User: The target is kinesin light chain from Mycena, possibly a single domain of it: MGNLAFTYSRLGEFKKAQELQIVVLEKRKQFLGDNHSETLTAMGHLANTYRYLGEFKKAQELEIGVLEKQKQFLGDNHPVTLTAMSNLASTYNNLGEFKKAQELQIVVLEKRKQFLGDNHPDTLGAIGNLACTYGDLGEFKKAQELEIVVLEKKDTVLG

The starting minibinder is: SIKYAYLRAIIKEVGEDFGMSDDQIEEAIDQLIKFYEENKDDKKAIFFTTFDVGGSKVDVVASVGEDNELNVLFDQAKSGKERFALIKIPDN

Structure prediction before any mutation:
Amino acid sequence: MGNLAFTYSRLGEFKKAQELQIVVLEKRKQFLGDNHSETLTAMGHLANTYRYLGEFKKAQELEIGVLEKQKQFLGDNHPVTLTAMSNLASTYNNLGEFKKAQELQIVVLEKRKQFLGDNHPDTLGAIGNLACTYGDLGEFKKAQELEIVVLEKKDTVLG
Amino acid sequence: SIKYAYLRAIIKEVGEDFGMSDDQIEEAIDQLIKFYEENKDDKKAIFFTTFDVGGSKVDVVASVGEDNELNVLFDQAKSGKERFALIKIPDN
């Protein structure tokens, strides 16, 4: 096994993951409270499973709630809050809401540059995500500019 | 019925990946086998236990599916270690 490679490779397995993740979420709410960081993580995992199942509206509802609480408790610049913003942007992309995804992705990219630096893997991931959204918006020159930046920095790291 | 040798091997591999000790892995295996034997005909039964692993918690959650398979979810909630794994142990 070595890894998690067989955990949710098929639709039926995602339905089972959803069923058990609801149990985890309810237990964490009961014992830790709705606002506990572990409870919010369980909500994020369930939202991720909804995205794999194609239930993007359900994912969005959970992700908005997670993001609001993460901002409240950790602040807008916390790495966990930025991850929640990135997840919600991905769901907006799946819904075709490309401008909403772009708005979140610009903030994530700017903050990761500021706190992690231009060459950090998470910063490069944010550049790549924004490039994809620019492509979906038809902003092909902007997408190309960002893709070149990612390739140049990955060549330096791999090279 | 479930192949308990396969259950033991896969739970050990996943448990080690989540950082669980050998004692915690053996406890999880024993409890999962007991759960299955006691509840294989009750598809609404839920197994739930928690292990402290290196300052975080790993939840182990299981149920018996419609094909008598055992579904086991490992879920870790600590920042930087936030992940889950679903294991399906078929009835053969």
């Amino acid at each position: 096994m070595g890894n998690l490679a067989f955990t949710y490779s098929r639709l039926g397995e995602f339905k089972k993951a959803q069923e058990l993740q609801i149990v985890v979420l309810e237990k964490r709410k009961q014992f830790l409270g709705d606002n506990h960081s572990e409870t919010l993580t369980a909500m994020g995992h369930l939202a991720n499973t909804y995205r794999y199942l194609g239930e993007f509206k359900k994912a969005q509802e959970l992700e908005i709630g997670v993001l609001e609480k993460q901002k409240q408790f950790l602040g807008d610049n916390h790495p966990v809050t930025l991850t929640a913003m990135s997840n919600l942007a991905s769901t907006y992309n799946n819904l075709g809401e490309f401008k909403k995804a772009q708005e979140l992705q610009i903030v994530v990219l700017e903050k990761r540059k500021q706190f992690l630096g231009d060459n950090h893997p998470d910063t490069l991931g944010a550049i790549g995500n924004l490039a994809c959204t620019y492509g979906d918006l038809g902003e092909f020159k902007k997408a190309q500019e960002l893709e070149i930046v990612v390739l140049e920095k990955k060549d330096t790291v791999l090279g | 019925s479930i192949k308990y040798a396969y259950l033991r091997a896969i739970i050990k591999e996943v448990g080690e990946d989540f950082g669980m000790s050998d004692d915690q892995i053996e406890e999880a295996i024993d409890q999962l086998i007991k759960f299955y034997e006691e509840n294989k005909d009750d598809k609404k039964a839920i197994f739930f236990t928690t292990f402290d692993v290196g300052g975080s918690k790993v939840d182990v959650v299981a149920s018996v599916g419609e094909d008598n398979e055992l579904n086991v979810l490992f879920d870790q909630a600590k920042s930087g270690k936030e992940r889950f794994a679903l294991i399906k142990i078929p009835d053969n």

Every structure and outcome here is predicted, and none comes from measurement.

The first trial is D17N/E82R. The binder's D17, in helix 1, has no steady target contact, and its E82, on strand 4, grazes target H45. Is this variant an improvement over the starting design, our baseline?

Reply: No, it's a predicted step backward. The variant has no reliable bound pose, so its contacts are unknown. A long, positive arginine may fit poorly beside target H45, though either replacement could be responsible.

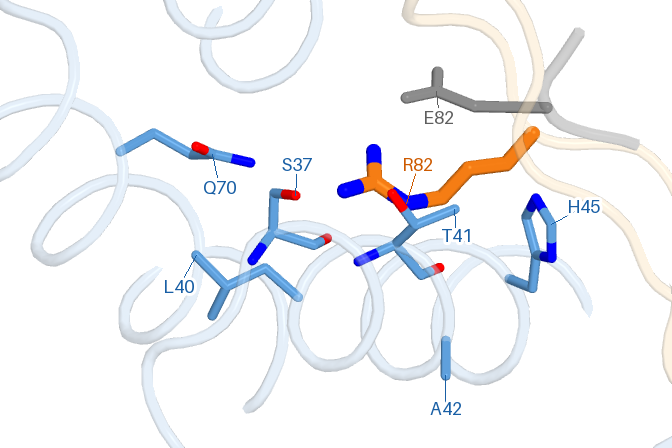
E82R overlaid on the earlier pose near target T41, A42 and H45, with the old side chain gray, the new one orange and target residues blue. The close-ups each come from a single predicted structure, whose polar contacts are dashed; some don't hold up in repeat predictions, and the text doesn't count them.

User: Next is N71D/E82Y. Binder N71, on strand 3, rests against target K16, while E82 skims target H45. True or false: this variant would outperform the baseline.

Reply: False, it's expected to underperform, and again no dependable pose emerges. Both losing variants put a large side chain at binder position 82, which suggests limited room, although the new charge at 71 could also matter.

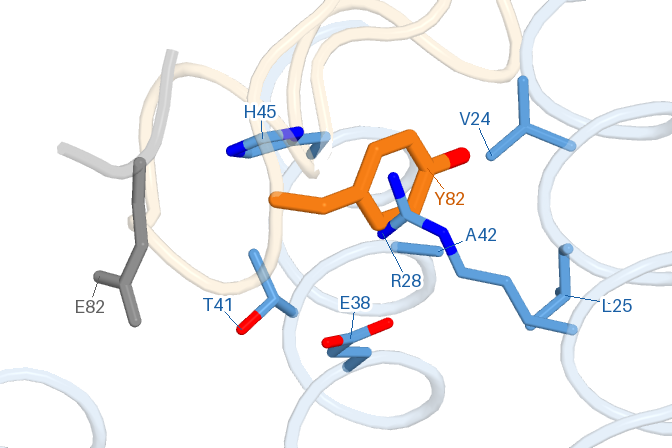
E82Y overlaid on the earlier pose, with target R28, E38, T41 and H45.

User: In L73V/F84W, binder L73 on strand 3 starts against target L20 and Q21, and binder F84 on strand 4 against target H45. Would this raise or lower binding?

Reply: Neither; predicted binding is about the same, so the baseline stays. The binder shifts, with V73 touching target L20 and W84 lying against target E13, F14 and A17. Binder E82 now hydrogen-bonds to target Q21, and the G80 backbone to target H45. These gains may offset the smaller valine's shorter reach.

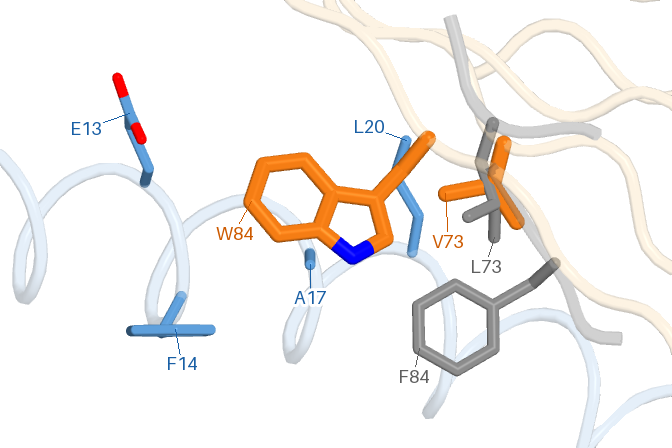
L73V/F84W with target E13, F14, A17 and L20, the old binder overlaid on the new pose.

User: Binder D75, on strand 3, touches target V24, forms a salt bridge with R28 and hydrogen-bonds to H45. How does D75F affect the thermodynamic favourability of binding?

Reply: It goes down in the prediction, and the binder can't be placed with confidence. Phenylalanine offers neither the charge nor the hydrogen-bonding oxygens of aspartate, so it probably leaves target R28 and H45 without a suitable partner.

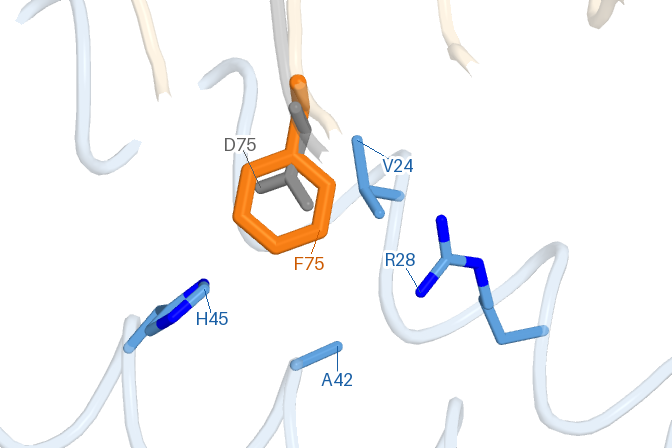
D75F with target V24, R28, A42 and H45.

User: Binder Q31, in helix 2, makes no lasting target contact, and E82 only brushes target H45. What's the verdict on Q31K/E82S?

Reply: Favourable: predicted binding improves greatly, and this becomes the baseline. The pose shifts and S82 settles against target H45, which also hydrogen-bonds to the binder's G80 backbone. Binder F84 picks up target E13 and K16. K31 still has no steady contact, so a plausible reading is that the small serine lets strand 4 sit closer, though neither replacement is tested alone.

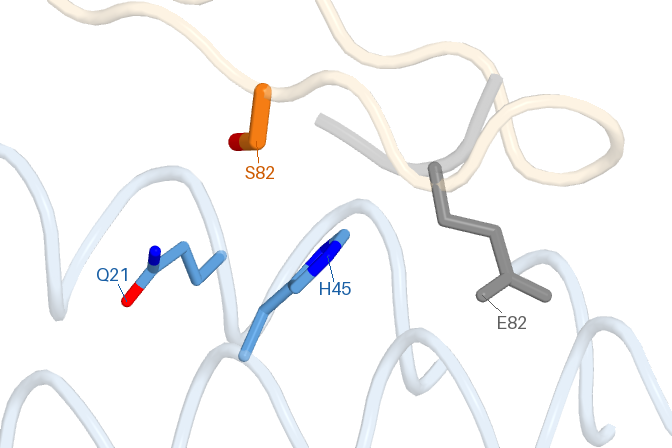
E82S with target Q21 and H45, the old binder overlaid on the new pose.

User: K78H/G80D changes a binder loop, where K78 has no steady partner and the G80 backbone hydrogen-bonds to target H45. Is it an improvement over the new baseline?

Reply: Yes, a predicted improvement, and both replacements carry forward. H78 lies against target E38, while D80 only grazes target H45. Binder K57 gains a salt bridge to target E38, and binder F48 and D75 gain contact with target V23 and V24, respectively. Engaging E38 may more than repay the lost G80 bond.

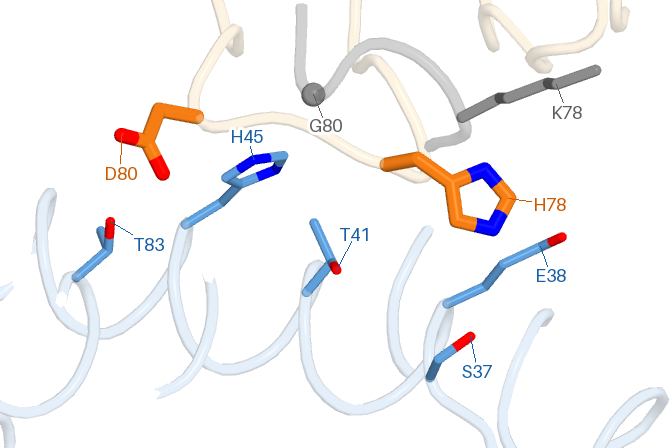
K78H/G80D with target S37, E38, T41, H45 and T83.

User: Binder Q76, on strand 3, lightly touches target R28, T41 and H45. True or false: Q76S would outperform the baseline.

Reply: True, it's predicted to outperform it, so Q76S joins the baseline. Serine makes the same faint contacts, which leaves the gain unexplained.

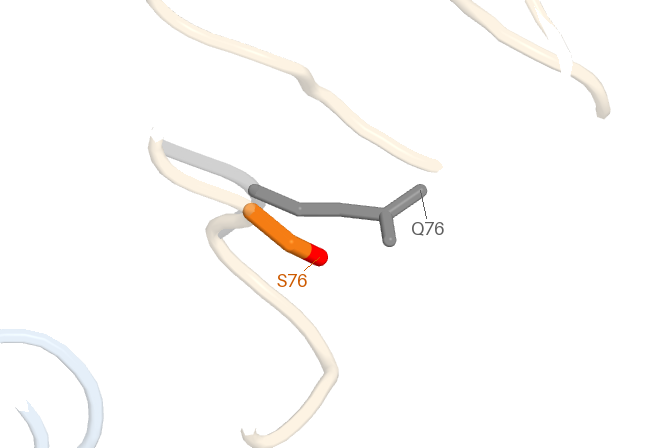
Q76S, with no target residue close enough to be drawn.

User: On strand 4, binder F84 now covers target E13, K16, A17 and L20, and binder L86 meets target E13. Would F84W/L86Y be expected to raise or lower binding?

Reply: Lower it, by a large predicted margin. W84 touches target F14 and A17 but gives up E13, K16 and L20, and Y86 scarcely reaches target E13. The enlarged side chains may fit this helical surface poorly together. Tryptophan alone can't be blamed, since it is tolerated alongside L73V in the starting design.

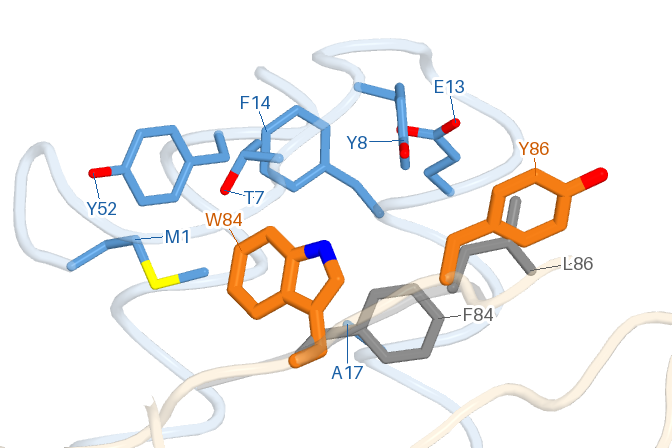
F84W/L86Y with target residues including E13, F14 and A17.

User: Binder F48, on strand 1, lies across target V23, V24 and K27. In the loop, binder A77 touches target E38, and its backbone hydrogen-bonds to target T41. How does F48L/A77E affect the favourability of binding?

Reply: It drops sharply in the prediction. L48 keeps only target K27. E77 puts a negative charge against target E38, which loses its contacts with binder H78 and its packing with binder K57. Charge repulsion and reduced hydrophobic cover could both contribute.

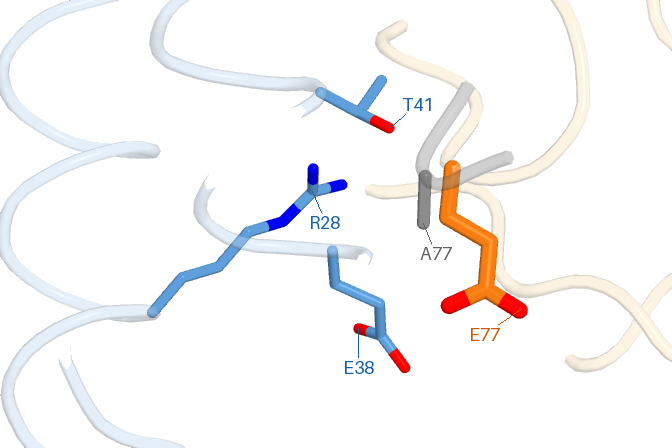
A77E with target R28, E38 and T41.

User: What's the verdict on F84M, replacing the binder's strand 4 ring that spans target E13, K16, A17 and L20?

Reply: Neutral. Predicted binding is essentially unchanged, and F84 stays. Methionine retains target K16, A17 and L20, though not E13, and binder K57 no longer packs against target E38. A flexible hydrophobic chain apparently does about as well here as an aromatic ring.

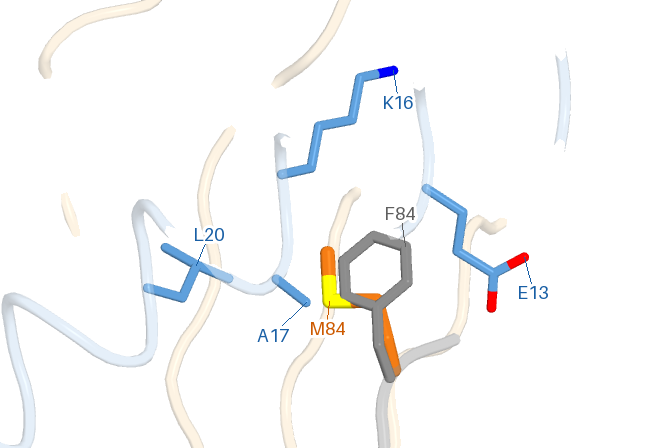
F84M with target E13, K16, A17 and L20.

User: Binder S76 skims target R28, T41 and H45, while its neighbour A77 touches target E38 and bonds to T41 through its backbone. Is S76R/A77G an improvement over the baseline?

Reply: No, it's computed to be a step backward. R76 makes the same glancing contacts, and G77 keeps the backbone bond but loses target E38. Binder K57 loses its salt bridge to that glutamate, and binder D75 its packing against target H45, despite gains elsewhere at target V23 and R28. Removing alanine's methyl group may loosen the loop, or position 76 may prefer a small residue, as Q76S suggests.

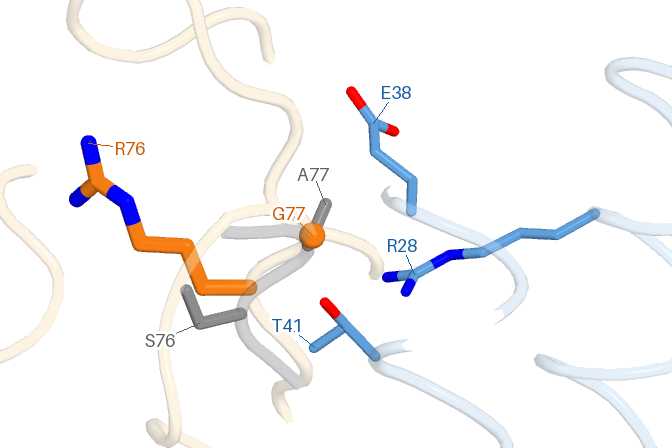
S76R/A77G with target R28, E38 and T41.

User: The binder's loop residue D80 grazes target H45, and its L86 rests on target E13. True or false: D80E/L86V would outperform the baseline.

Reply: False, the two are predicted to tie, so neither replacement is kept. E80 brushes target H45, T83 and N87, V86 still meets target E13, and binder K57 loses its packing against target E38. Both replacements preserve side-chain character, which probably explains the tolerance.

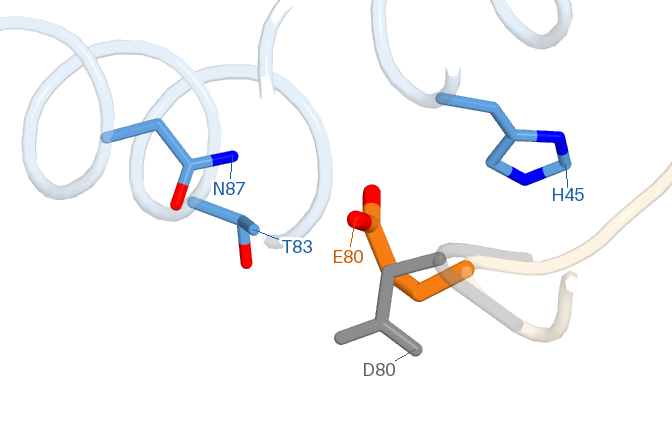
D80E with target H45, T83 and N87.

User: Binder K81, in the same loop, hardly reaches target H45. Would K81L raise or lower binding relative to the baseline?

Reply: Neither; modelled binding stays level, and K81 remains. Leucine makes equally slight contact with target H45, suggesting this side chain contributes little to the interface.

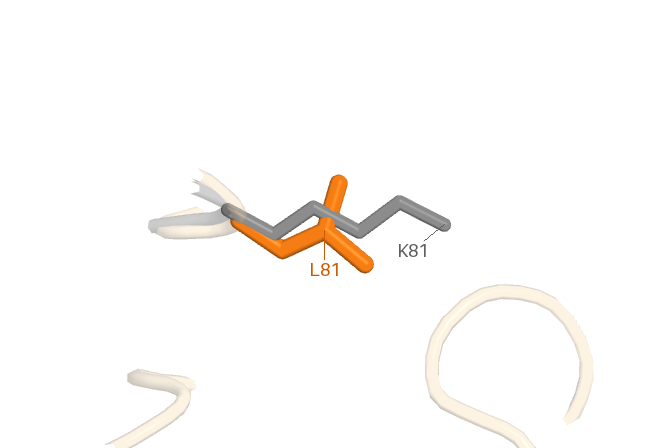
K81L, with no target residue near enough to show.

User: Binder D59, on strand 2, forms a salt bridge with target R28, and binder L73 sits against target L20 and Q21. How does D59Y/L73I affect the favourability of binding?

Reply: It's predicted to fall steeply, with no trustworthy pose. Tyrosine removes a negative partner for target R28 and adds bulk, while isoleucine branches closer to the backbone than leucine. Either might disrupt the fit.

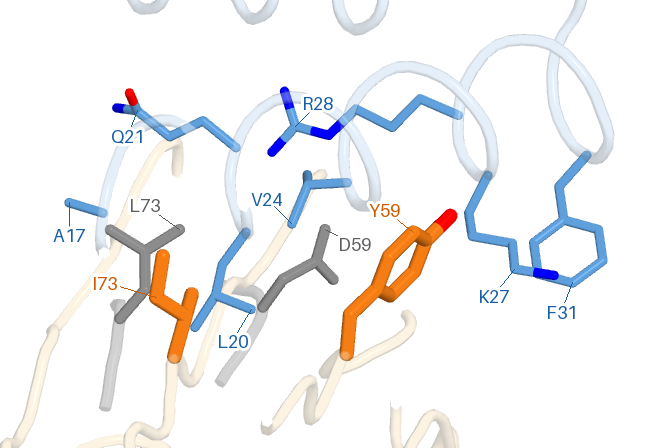
D59Y/L73I with target residues including L20, Q21, V24 and R28.

User: D59E/L73I starts from those same contacts, binder D59 with target R28 and binder L73 with target L20 and Q21. What's the verdict?

Reply: Unfavourable, with much weaker predicted binding. E59 keeps the salt bridge and I73 keeps leucine's partners, but binder F48 loses target V23 and V24, and binder K57 its packing against target E38. New contacts elsewhere with target V23, T41 and H45 apparently don't compensate. The longer acid or the altered branching may nudge the sheet out of position. Both trials at position 59 include L73I, so the effects can't be separated.

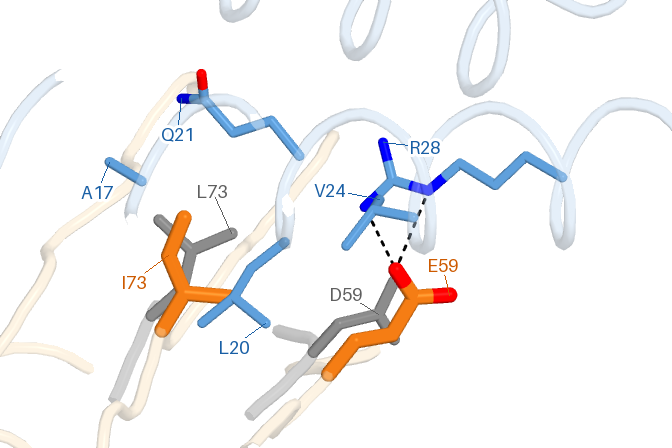
D59E/L73I with target A17, L20, Q21, V24 and R28.

User: Which design comes out best, and what does this target want from a binder?

Reply: The best carries Q31K/Q76S/K78H/G80D/E82S. It has a confidently modelled interface and is predicted to bind far better than the start: SIKYAYLRAIIKEVGEDFGMSDDQIEEAIDKLIKFYEENKDDKKAIFFTTFDVGGSKVDVVASVGEDNELNVLFDSAHSDKSRFALIKIPDN

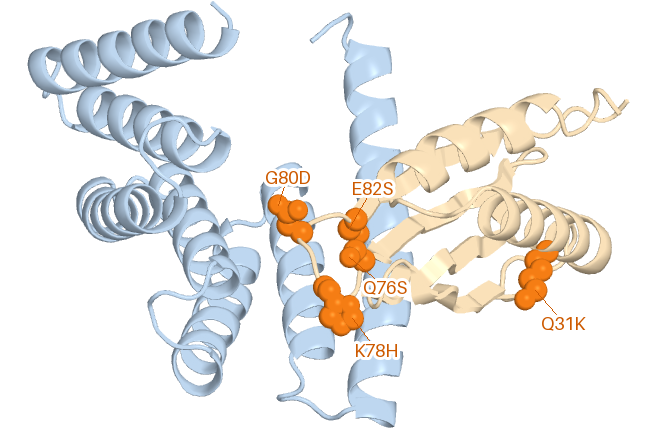
The final complex, with the target pale blue, the binder pale orange and side chains that differ from the start as orange spheres.

The predictions favour hydrophobic side chains along the target's helical stretch from E13 to K27, supplied by binder F48, V61, L73, F84 and L86. Methionine serves about equally at 84, and valine appears tolerated at 86.

They also favour matched polar partners: binder D59 and D75 for target R28, and binder K57 and H78 for target E38. Target H45 hydrogen-bonds to binder D75 and the S79 backbone. Small binder residues suit the area around the loop, with serine at 76, alanine at 77 beside target E38 and T41, and serine at 82, which touches target H45 and hydrogen-bonds to Q21.

The clearest thing to avoid in the binder is trading D75 for a hydrophobic ring. Paired replacements argue more tentatively against bulk at 82, an acid or glycine at 77, shrinking F48, enlarging 84 and 86 together, and changing D59 together with L73, even conservatively.